# Designing an antibody Fv against ribosomal protein L30

The target is bacterial 50S ribosomal protein L30: MANTAGSRVLRITLKRSGIGCPRYQRETLRGLGLTRLGKTTTRHDSPSLQGRLRTVRHLIEVCEHES

The starting Fv, numbered sequentially along each chain: VH: EVKLVESEGGLVQPGSSMKFSCTASGFTSSKHLMAWVRQVPGKGLEWVANINYNGSLKDYLDSLKSRFIISRDNAKNILYLQMSSLKSEDTATYYCARSRVVPIFDYWGQGTTLTVSS VL: DIVMTQSQKFMSTSVGDRVSVTCKASQNIGNFLAWYQQKPGQSPKALIYSAKTRFSGVPDRFTGSGSGTDFTLTINNVQSEDLAYFCQQSLDTPLTFGGGTKLEIK

Modelled complex:
């Protein structure tokens, strides 16, 4: 696991609405700040973040840091 | 040397359309996220839109989403902003900017001024 | 939307002074903050990212500090060309800027 303190950043965008999704998926989006279609948020990568992204992978797009 | 050059601005009437281009040089533009930021008289700097490397993902200020289209031509190293149904509040200087993944703007063009007046 | 507030629109100062420009975010943005300088008739120029890290080529008289909601750009040895400064949050879209602080140099 890479050091997440300022070394890796992901840009995450909500591509599909969370309306109609199970509560745990909607809560995951809310925790990421992805509360409406088109919202984009920036986060430091971590195993915890990756777990949340997997939960909502079908709803989001992730742009990774270039080297 | 990194350089971003916006196309010439203009004076247009409300309801008109306009397209800005931004020619990038000194870097491979397809390897960078790009953006438009405008400087609105009386309101300061306002982010307009971002676009990812291949143009498949675009993000806009919500109030502009229905009227503005960001796009890019990576073969020509050109970024575009198509603006339609222009309103007086769209009067601003528009900047082409290079964005990092953390969306900060490390290089800016010289800016191009749009005036929308009846 | 995250509102960025620069409460001082104008600050009077003299060449050689030390000046602090403040920026407040309406919510916790961690260290996702940048500072820009703008001279009259020119486009913005990036100074600081991640709240405290200077861009390459930026003099060390510019120092960023703070995290969370309260941020400061400290300018030591103010020069005659130091003019306007803007903060910008990079956490969430819509990306938002402070209203700016203009230095009036005596």
């Amino acid at each position: 696991m890479a050091n997440t303190a300022g070394s890796r950043v992901l840009r995450i965008t909500l591509k599909r609405s969370g309306i109609g999704c199970p509560r745990y998926q909607r809560e995951t989006l809310r925790g990421l700040g992805l509360t409406r279609l088109g919202k984009t948020t920036t986060r430091h990568d971590s195993p915890s973040l990756q777990g949340r992204l997997r939960t909502v992978r079908h709803l989001i797009e992730v742009c990774e840091h270039e080297s | 040397e990194v350089k971003l050059v916006e196309s010439e601005g203009g004076l247009v009437q409300p309801g008109s359309s306009m397209k800005f281009s931004c020619t990038a040089s000194g870097f491979t533009s397809s390897k960078h996220l790009m953006a438009w930021v405008r400087q609105v008289p009386g309101k300061g700097l306002e982010w307009v839109a971002n676009i990812n490397y291949n143009g498949s993902l675009k993000d806009y200020l919500d109030s502009l989403k229905s009227r503005f289209i960001i796009s890019r031509d990576n073969a020509k190293n050109i970024l575009y902003l198509q603006m339609s149904s222009l309103k007086s509040e769209d009067t601003a200087t528009y900047y082409c900017a290079r964005s990092r993944v953390v969306p900060i703007f490390d290089y800016w063009g010289q800016g191009t001024t749009l005036t929308v007046s009846s | 939307d995250i509102v960025m507030t620069q409460s001082q629109k104008f600050m009077s100062t003299s060449v050689g002074d030390r000046v602090s420009v403040t920026c407040k975010a309406s919510q916790n943005i961690g260290n996702f903050l940048a500072w820009y300088q703008q001279k009259p008739g020119q486009s913005p120029k990036a100074l600081i990212y991640s709240a405290k890290t200077r861009f390459s080529g930026v003099p060390d008289r510019f120092t960023g500090s703070g995290s969370g909601t309260d941020f400061t750009l400290t300018i030591n040895n103010v020069q005659s060309e130091d003019l306007a400064y803007f903060c910008q949050q990079s956490l969430d879209t819509p990306l938002t800027f402070g209203g700016g602080t203009k230095l009036e140099i005596k």

Every structure here is computed, and so is every verdict on whether a change helps, hurts or preserves binding; nothing is measured.

## The light-chain loops and CDR-H2

L:F32L, in CDR-L1, is predicted to make the Fv bind no differently. (H: and L: mark the heavy and light chains; target residues have no prefix.) The phenylalanine rests against T42 and H44, while the smaller leucine reaches only T42. A new backbone hydrogen bond between L:L91 and T41 may offset the loss. The starting design remains the parent, the best design so far.

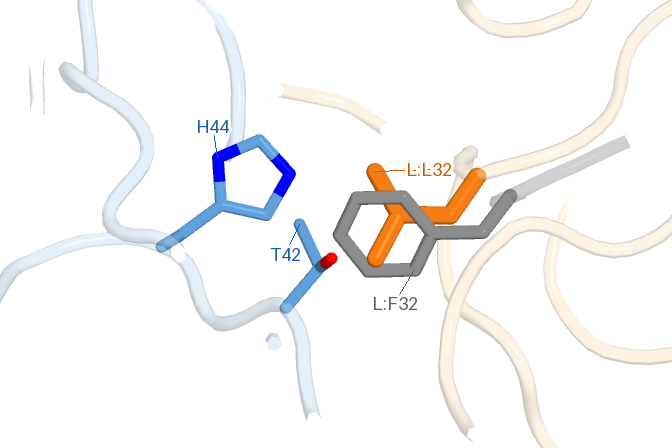
L:F32L beside T42 and H44, with the old side chain in gray, the new one in orange and target residues in blue. Only one of the repeated predictions is pictured each time, with dashes for its possible hydrogen bonds; the text follows the consensus of the predictions, so the two can differ.

Swapped into the parent, H:K31E, H:L57F and H:D59E impair predicted binding. In the parent, H:L57 lies across T13, K15 and E61, H:D59 touches G38, and H:K31 has no lasting contact. The two bulkier CDR-H2 residues might crowd the surface, but the mutant has no reliable pose to confirm this.

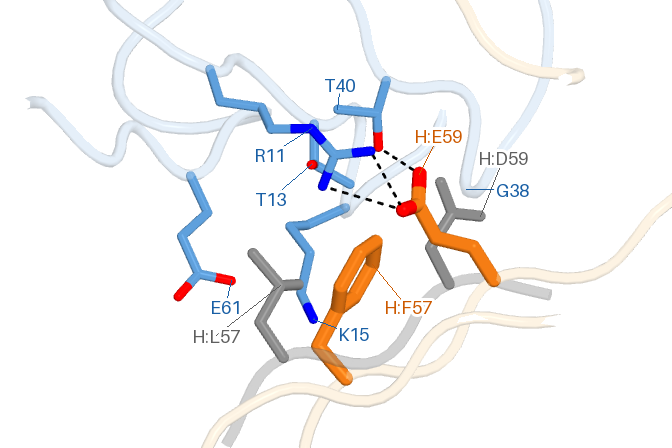
H:L57F and H:D59E with R11, T13, K15, G38, T40 and E61.

H:R100E with L:T93N leaves the Fv a much weaker binder in the model. H:R100, in CDR-H3, has a backbone hydrogen bond to R11, and L:T93, in CDR-L3, hydrogen-bonds to K39 and T40. The mutant cannot be placed with confidence, so the charge reversal, the loss of threonine or both could be responsible.

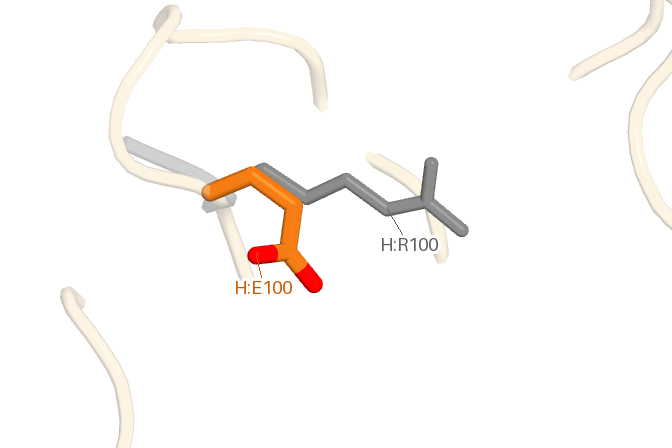
H:R100E laid onto the parent's pose, with no target residue close enough to draw.

Predicted binding for the H:D59T and L:L91Y mutant is about level with the parent. The tyrosine keeps the backbone pairing with T42 and adds contacts with R43, while the threonine only grazes G38 and T40. Hydrogen bonds from L:D92 to T41 and from L:T93 to K39 disappear, so gains and losses may cancel. The parent stays.

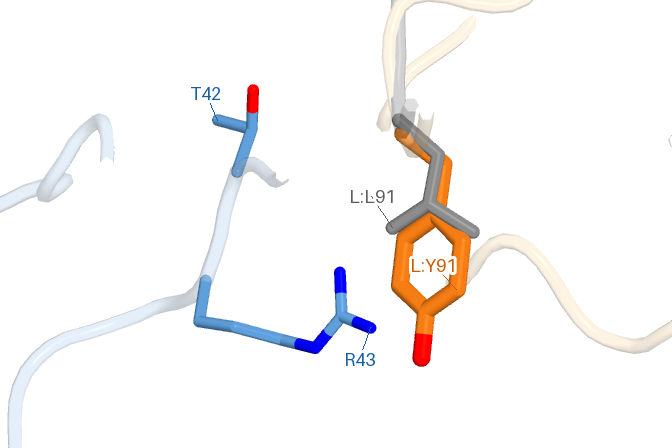
L:L91Y next to T42 and R43.

Together, H:Y53S and H:L57I are expected to make the Fv bind worse. Serine removes the ring that sits on C63, and isoleucine moves the branch point of the side chain covering T13, K15 and E61. Either could loosen CDR-H2, though no dependable pose emerges to show it.

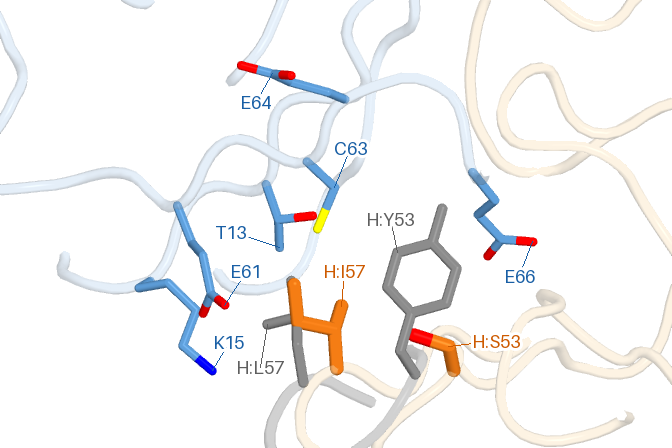
H:Y53S and H:L57I near T13, K15, E61 and C63.

## Around V9, R11 and the T42 strand

Introduced into the parent, L:G30E and L:F32L greatly boost predicted binding. Glycine makes no steady contact, whereas the glutamate reaches H44, a plausible partner for an acidic side chain. The leucine sits on V9 and T42, and L:L91 gains contacts with R43, although H:Y53 leaves C63 and L:D92 loses its hydrogen bond to T41. Since L:F32L alone is neutral, the gain appears to need L:G30E, perhaps in concert with the leucine. This mutant becomes the parent.

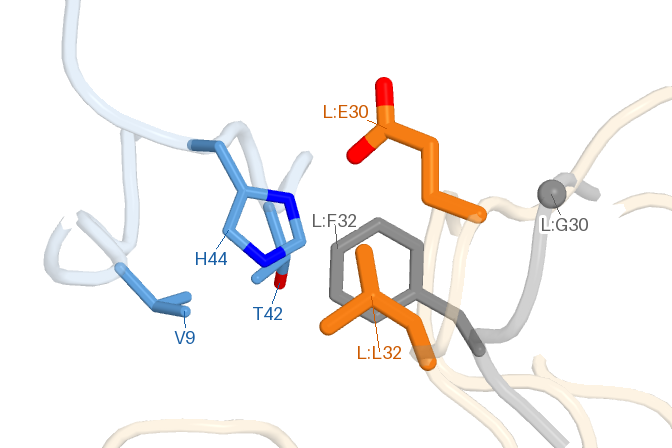
L:G30E and L:F32L with V9, T42 and H44.

H:L33M with H:P103L yields a stronger predicted binder, and both are carried forward. In CDR-H1, methionine lies against R11 just as leucine does. In CDR-H3, the proline only brushes T40 and T42, but its replacement spreads over R11, T40, T41 and T42, while H:V102 and L:L32 give up T42. Better filling of this space is a plausible explanation, though neither substitution is tested alone.

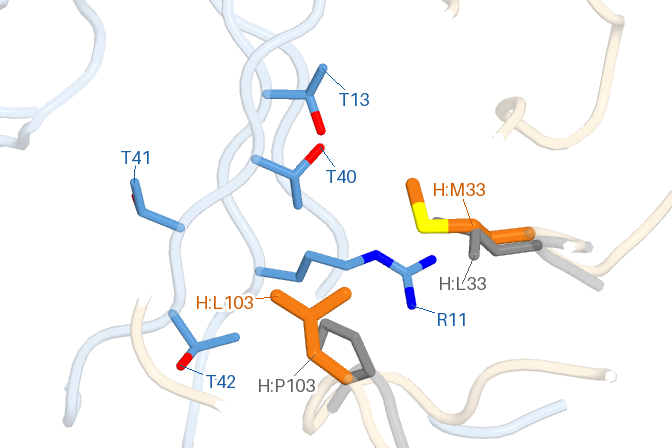
H:L33M and H:P103L among R11, T13, T40, T41 and T42.

Computed binding for the L:L32Y and L:L91F mutant is far below the parent's. The leucines they replace touch V9 and R43, respectively, and L:L91 also hydrogen-bonds to T42 through its backbone. Earlier designs tolerate a ring at either position, so the trouble may be two rings at once or the changed surroundings. Without a trustworthy pose, that remains a guess.

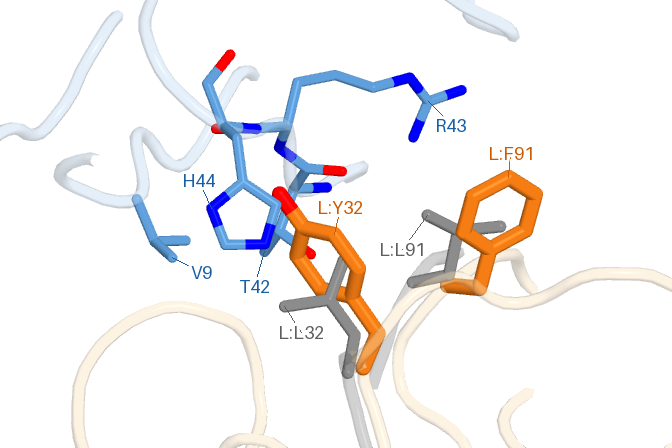
L:L32Y and L:L91F laid onto the parent's pose beside V9, T42, R43 and H44.

L:E30Y and L:L32S make the Fv bind worse, according to the prediction. The glutamate's contact with H44 is only marginal in this parent, and tyrosine finds no steady partner. Serine loses the leucine's contact with V9 and just skims T42. Removing the charge, the hydrophobic contact or both probably accounts for the drop.

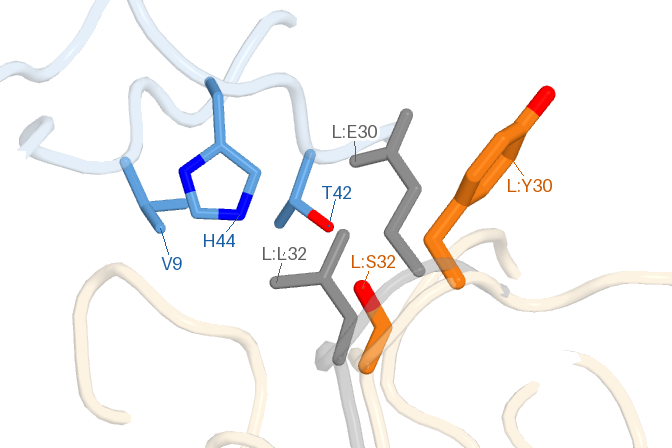
L:E30Y and L:L32S near V9, T42 and H44.

## CDR-H3 and its neighbours

Placed in the parent, H:K58R, H:R100I and L:D92G sharply reduce predicted binding. Position H:58 stays at the fringe of L37 and G38 with either residue. The other two substitutions each remove a salt bridge, H:R100 to E66 and L:D92 to R43, and L:T93 also loses its hydrogen bond to R36. Isoleucine keeps the backbone bond to R11, so the missing charge pairs are the likelier cause.

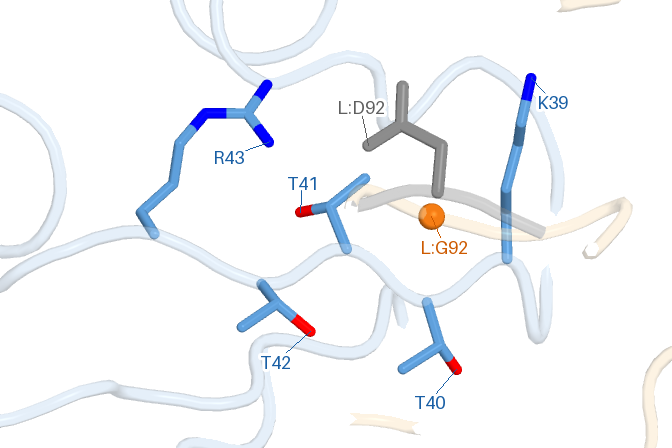
L:D92G beside K39, T40, T41, T42 and R43.

H:L57W with H:R100Y leaves a far weaker binder in the model. Tryptophan puts a large ring where leucine fits against T13, K15 and E61, and tyrosine cannot replace arginine's salt bridge to E66. No convincing pose is found, and the two effects cannot be separated.

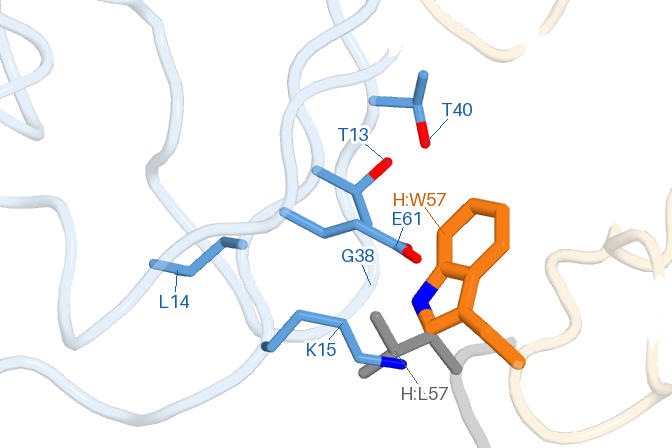
H:L57W with T13, L14, K15, G38, T40 and E61.

Predicted binding for H:R100M alone is lower than for the parent. Methionine is long and flexible like arginine and keeps the backbone bond to R11, but it has no charge and loses E66. Neighbouring H:V101 also lets go of E66, and its new contacts with R11 and E64 apparently do not compensate. This single substitution is the clearest sign that a positive charge matters at H:100.

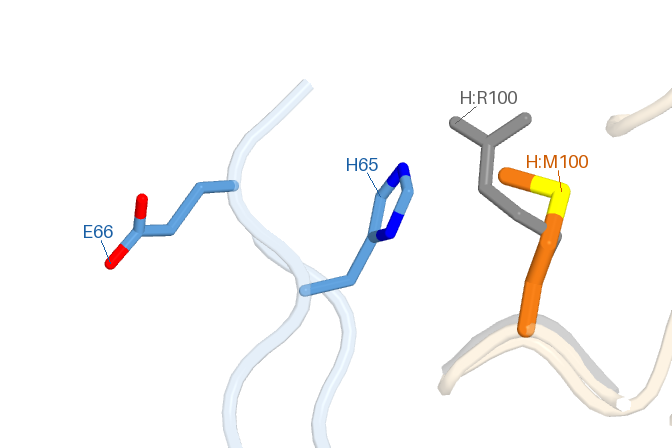
H:R100M near H65 and E66.

H:V102T is predicted to make no real difference to binding. Threonine has nearly the shape of valine and rests on V9 in the same way, so this spot seems to tolerate a hydroxyl. The parent keeps its valine.

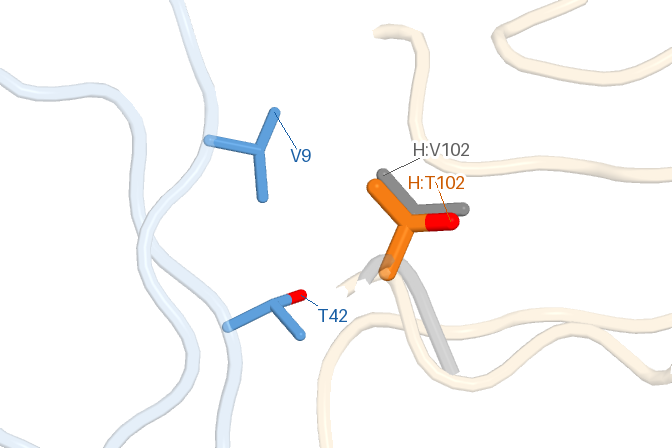
H:V102T beside V9 and T42.

Swapped into the parent, H:S99V improves predicted binding and is kept. Both serine and valine make only glancing contact with R11, and the sole change elsewhere is that L:T93 no longer packs against T40. The contacts do not explain the gain; valine might steady the base of CDR-H3.

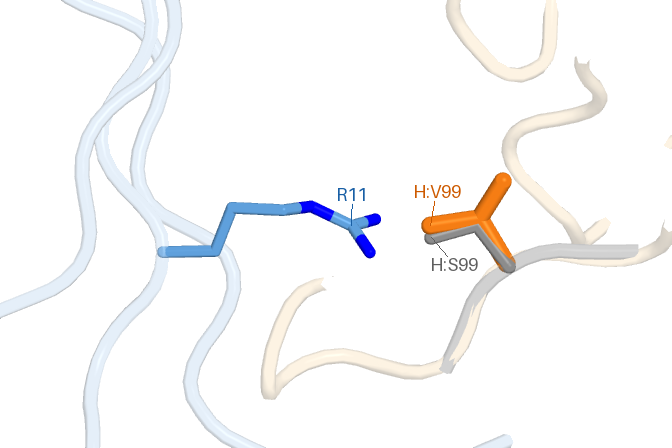
H:S99V next to R11.

## The target's C-terminal tail and the K39 region

H:H32Y, H:Y53S and H:V102T together leave an about equally good binder in the model, and the parent stays. Tyrosine at H:32 brushes E66 as well as the S67 that histidine grazes. Serine at H:53 gives up a contact with E61, and threonine again holds V9. The H:Y53 ring seems dispensable here, which hints that H:L57I is the costlier half of the earlier pair, though the parent has since changed.

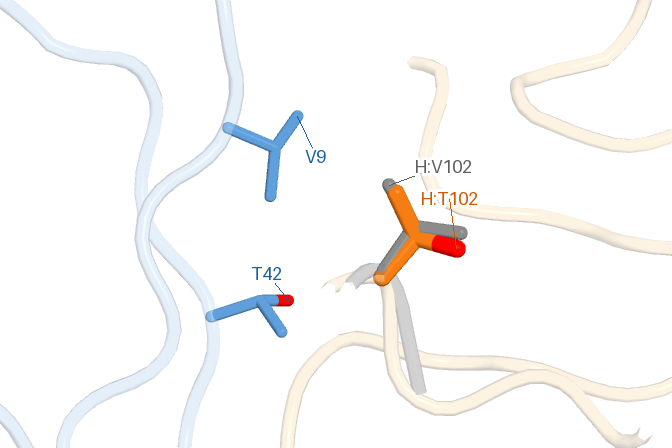
H:V102T with V9 and T42.

Computed binding for the H:K31N, H:D59E and H:V101W mutant is much lower than for the parent. Asparagine loses the contacts that H:K31 now makes with S67. Glutamate keeps the aspartate's salt bridge to R36 and reaches on to K39 and T40. Tryptophan adds V9 and E64 but loses the valine's contact with C63 and its backbone bond to E66. With H:L57 leaving E61 and H:L103 leaving T42, the new contacts may come at the expense of the overall fit.

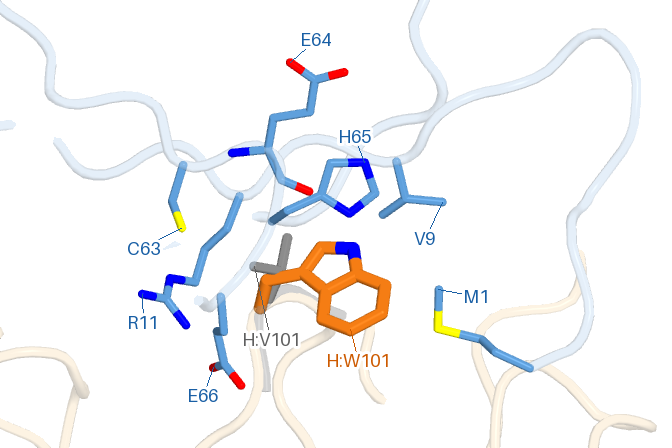
H:V101W among V9, R11, C63, E64, H65 and E66.

H:R100K, L:N28D and L:D92E are expected to make the Fv bind better, and all three pass into the new parent. Lysine preserves both the backbone bond to R11 and the salt bridge to E66. The longer glutamate stays on T41 but trades the salt bridge with R43 for one with K39. Neither residue at L:28 contacts the target steadily. The K39 pairing is the most visible change, but it cannot be credited on its own.

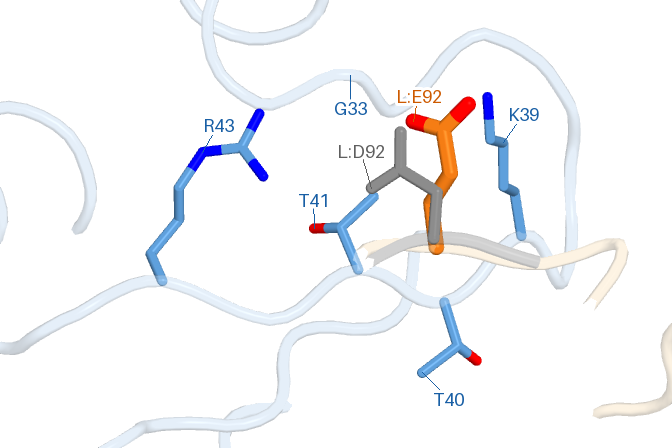
L:D92E with K39, T40, T41 and R43.

Introduced into this parent, H:M33W, H:K100L and L:E92D severely impair predicted binding. Tryptophan extends from R11 to T13 and T40, while leucine loses E66 and hardly reaches R11. Aspartate returns from K39 to R43, an arrangement seen in earlier parents. H:K31 also loses S67, and H:N52 its hydrogen bond to E61. The missing charge at H:100 fits the earlier pattern, and the bulky tryptophan may add to the damage.

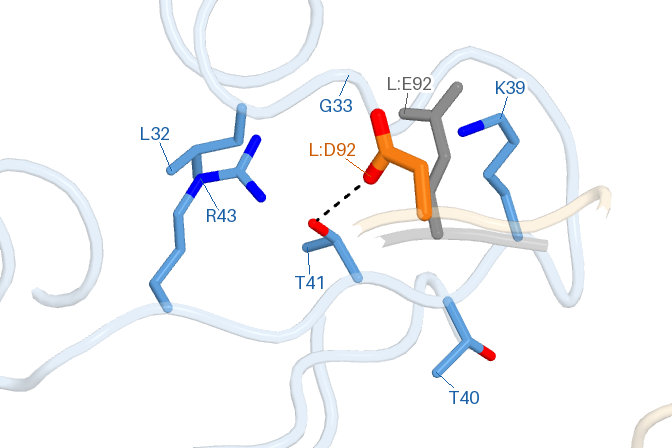
L:E92D with K39, T40, T41 and R43.

## What the target wants

The best design carries H:L33M, H:S99V, H:R100K, H:P103L, L:N28D, L:G30E, L:F32L and L:D92E. Its modelled interface is confident, and it is predicted to bind far better than the starting Fv.

Its sequence is: VH: EVKLVESEGGLVQPGSSMKFSCTASGFTSSKHMMAWVRQVPGKGLEWVANINYNGSLKDYLDSLKSRFIISRDNAKNILYLQMSSLKSEDTATYYCARVKVVLIFDYWGQGTTLTVSS VL: DIVMTQSQKFMSTSVGDRVSVTCKASQDIENLLAWYQQKPGQSPKALIYSAKTRFSGVPDRFTGSGSGTDFTLTINNVQSEDLAYFCQQSLETPLTFGGGTKLEIK

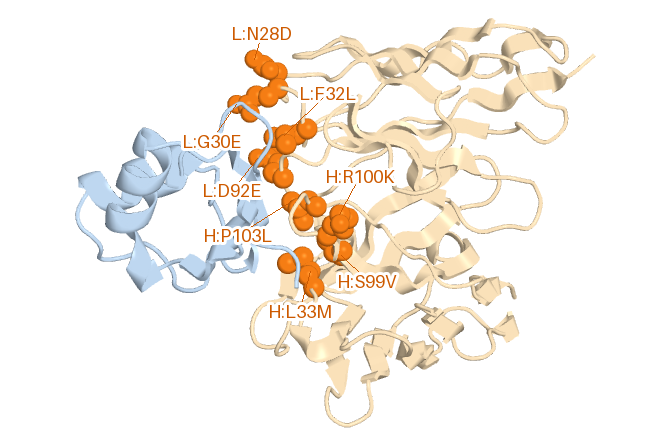
The final complex, with the target in pale blue, the binder in pale orange and side chains that differ from the start as orange spheres.

The predictions favor a binder that lays CDR-L3 along the T40–T42 strand, with backbone hydrogen bonds from L:90, L:91 and L:93, while CDR-H3 engages V9, R11 and the C-terminal tail. They favor arginine or lysine at H:100, facing E66; every mutant lacking that charge fares worse. On the basic side of the site, the better models place an acidic residue at L:92 for K39 or R43 and another at H:59 for R36, though the neutral mutant containing H:D59T makes the latter less certain. Glutamate at L:30, near H44, is also favored, despite making no steady contact in the final model.

For packing, the predictions favor moderately sized hydrophobic residues: leucine at H:103, H:57 and L:32, methionine at H:33, and valine at H:99 and H:101. H:102 accepts valine or threonine. The things to avoid are removing the charge at H:100 and, more tentatively, stripping L:92 of its acid or putting large rings at H:33, H:57 or H:101. Those last changes appear only alongside other substitutions, so their individual costs are uncertain.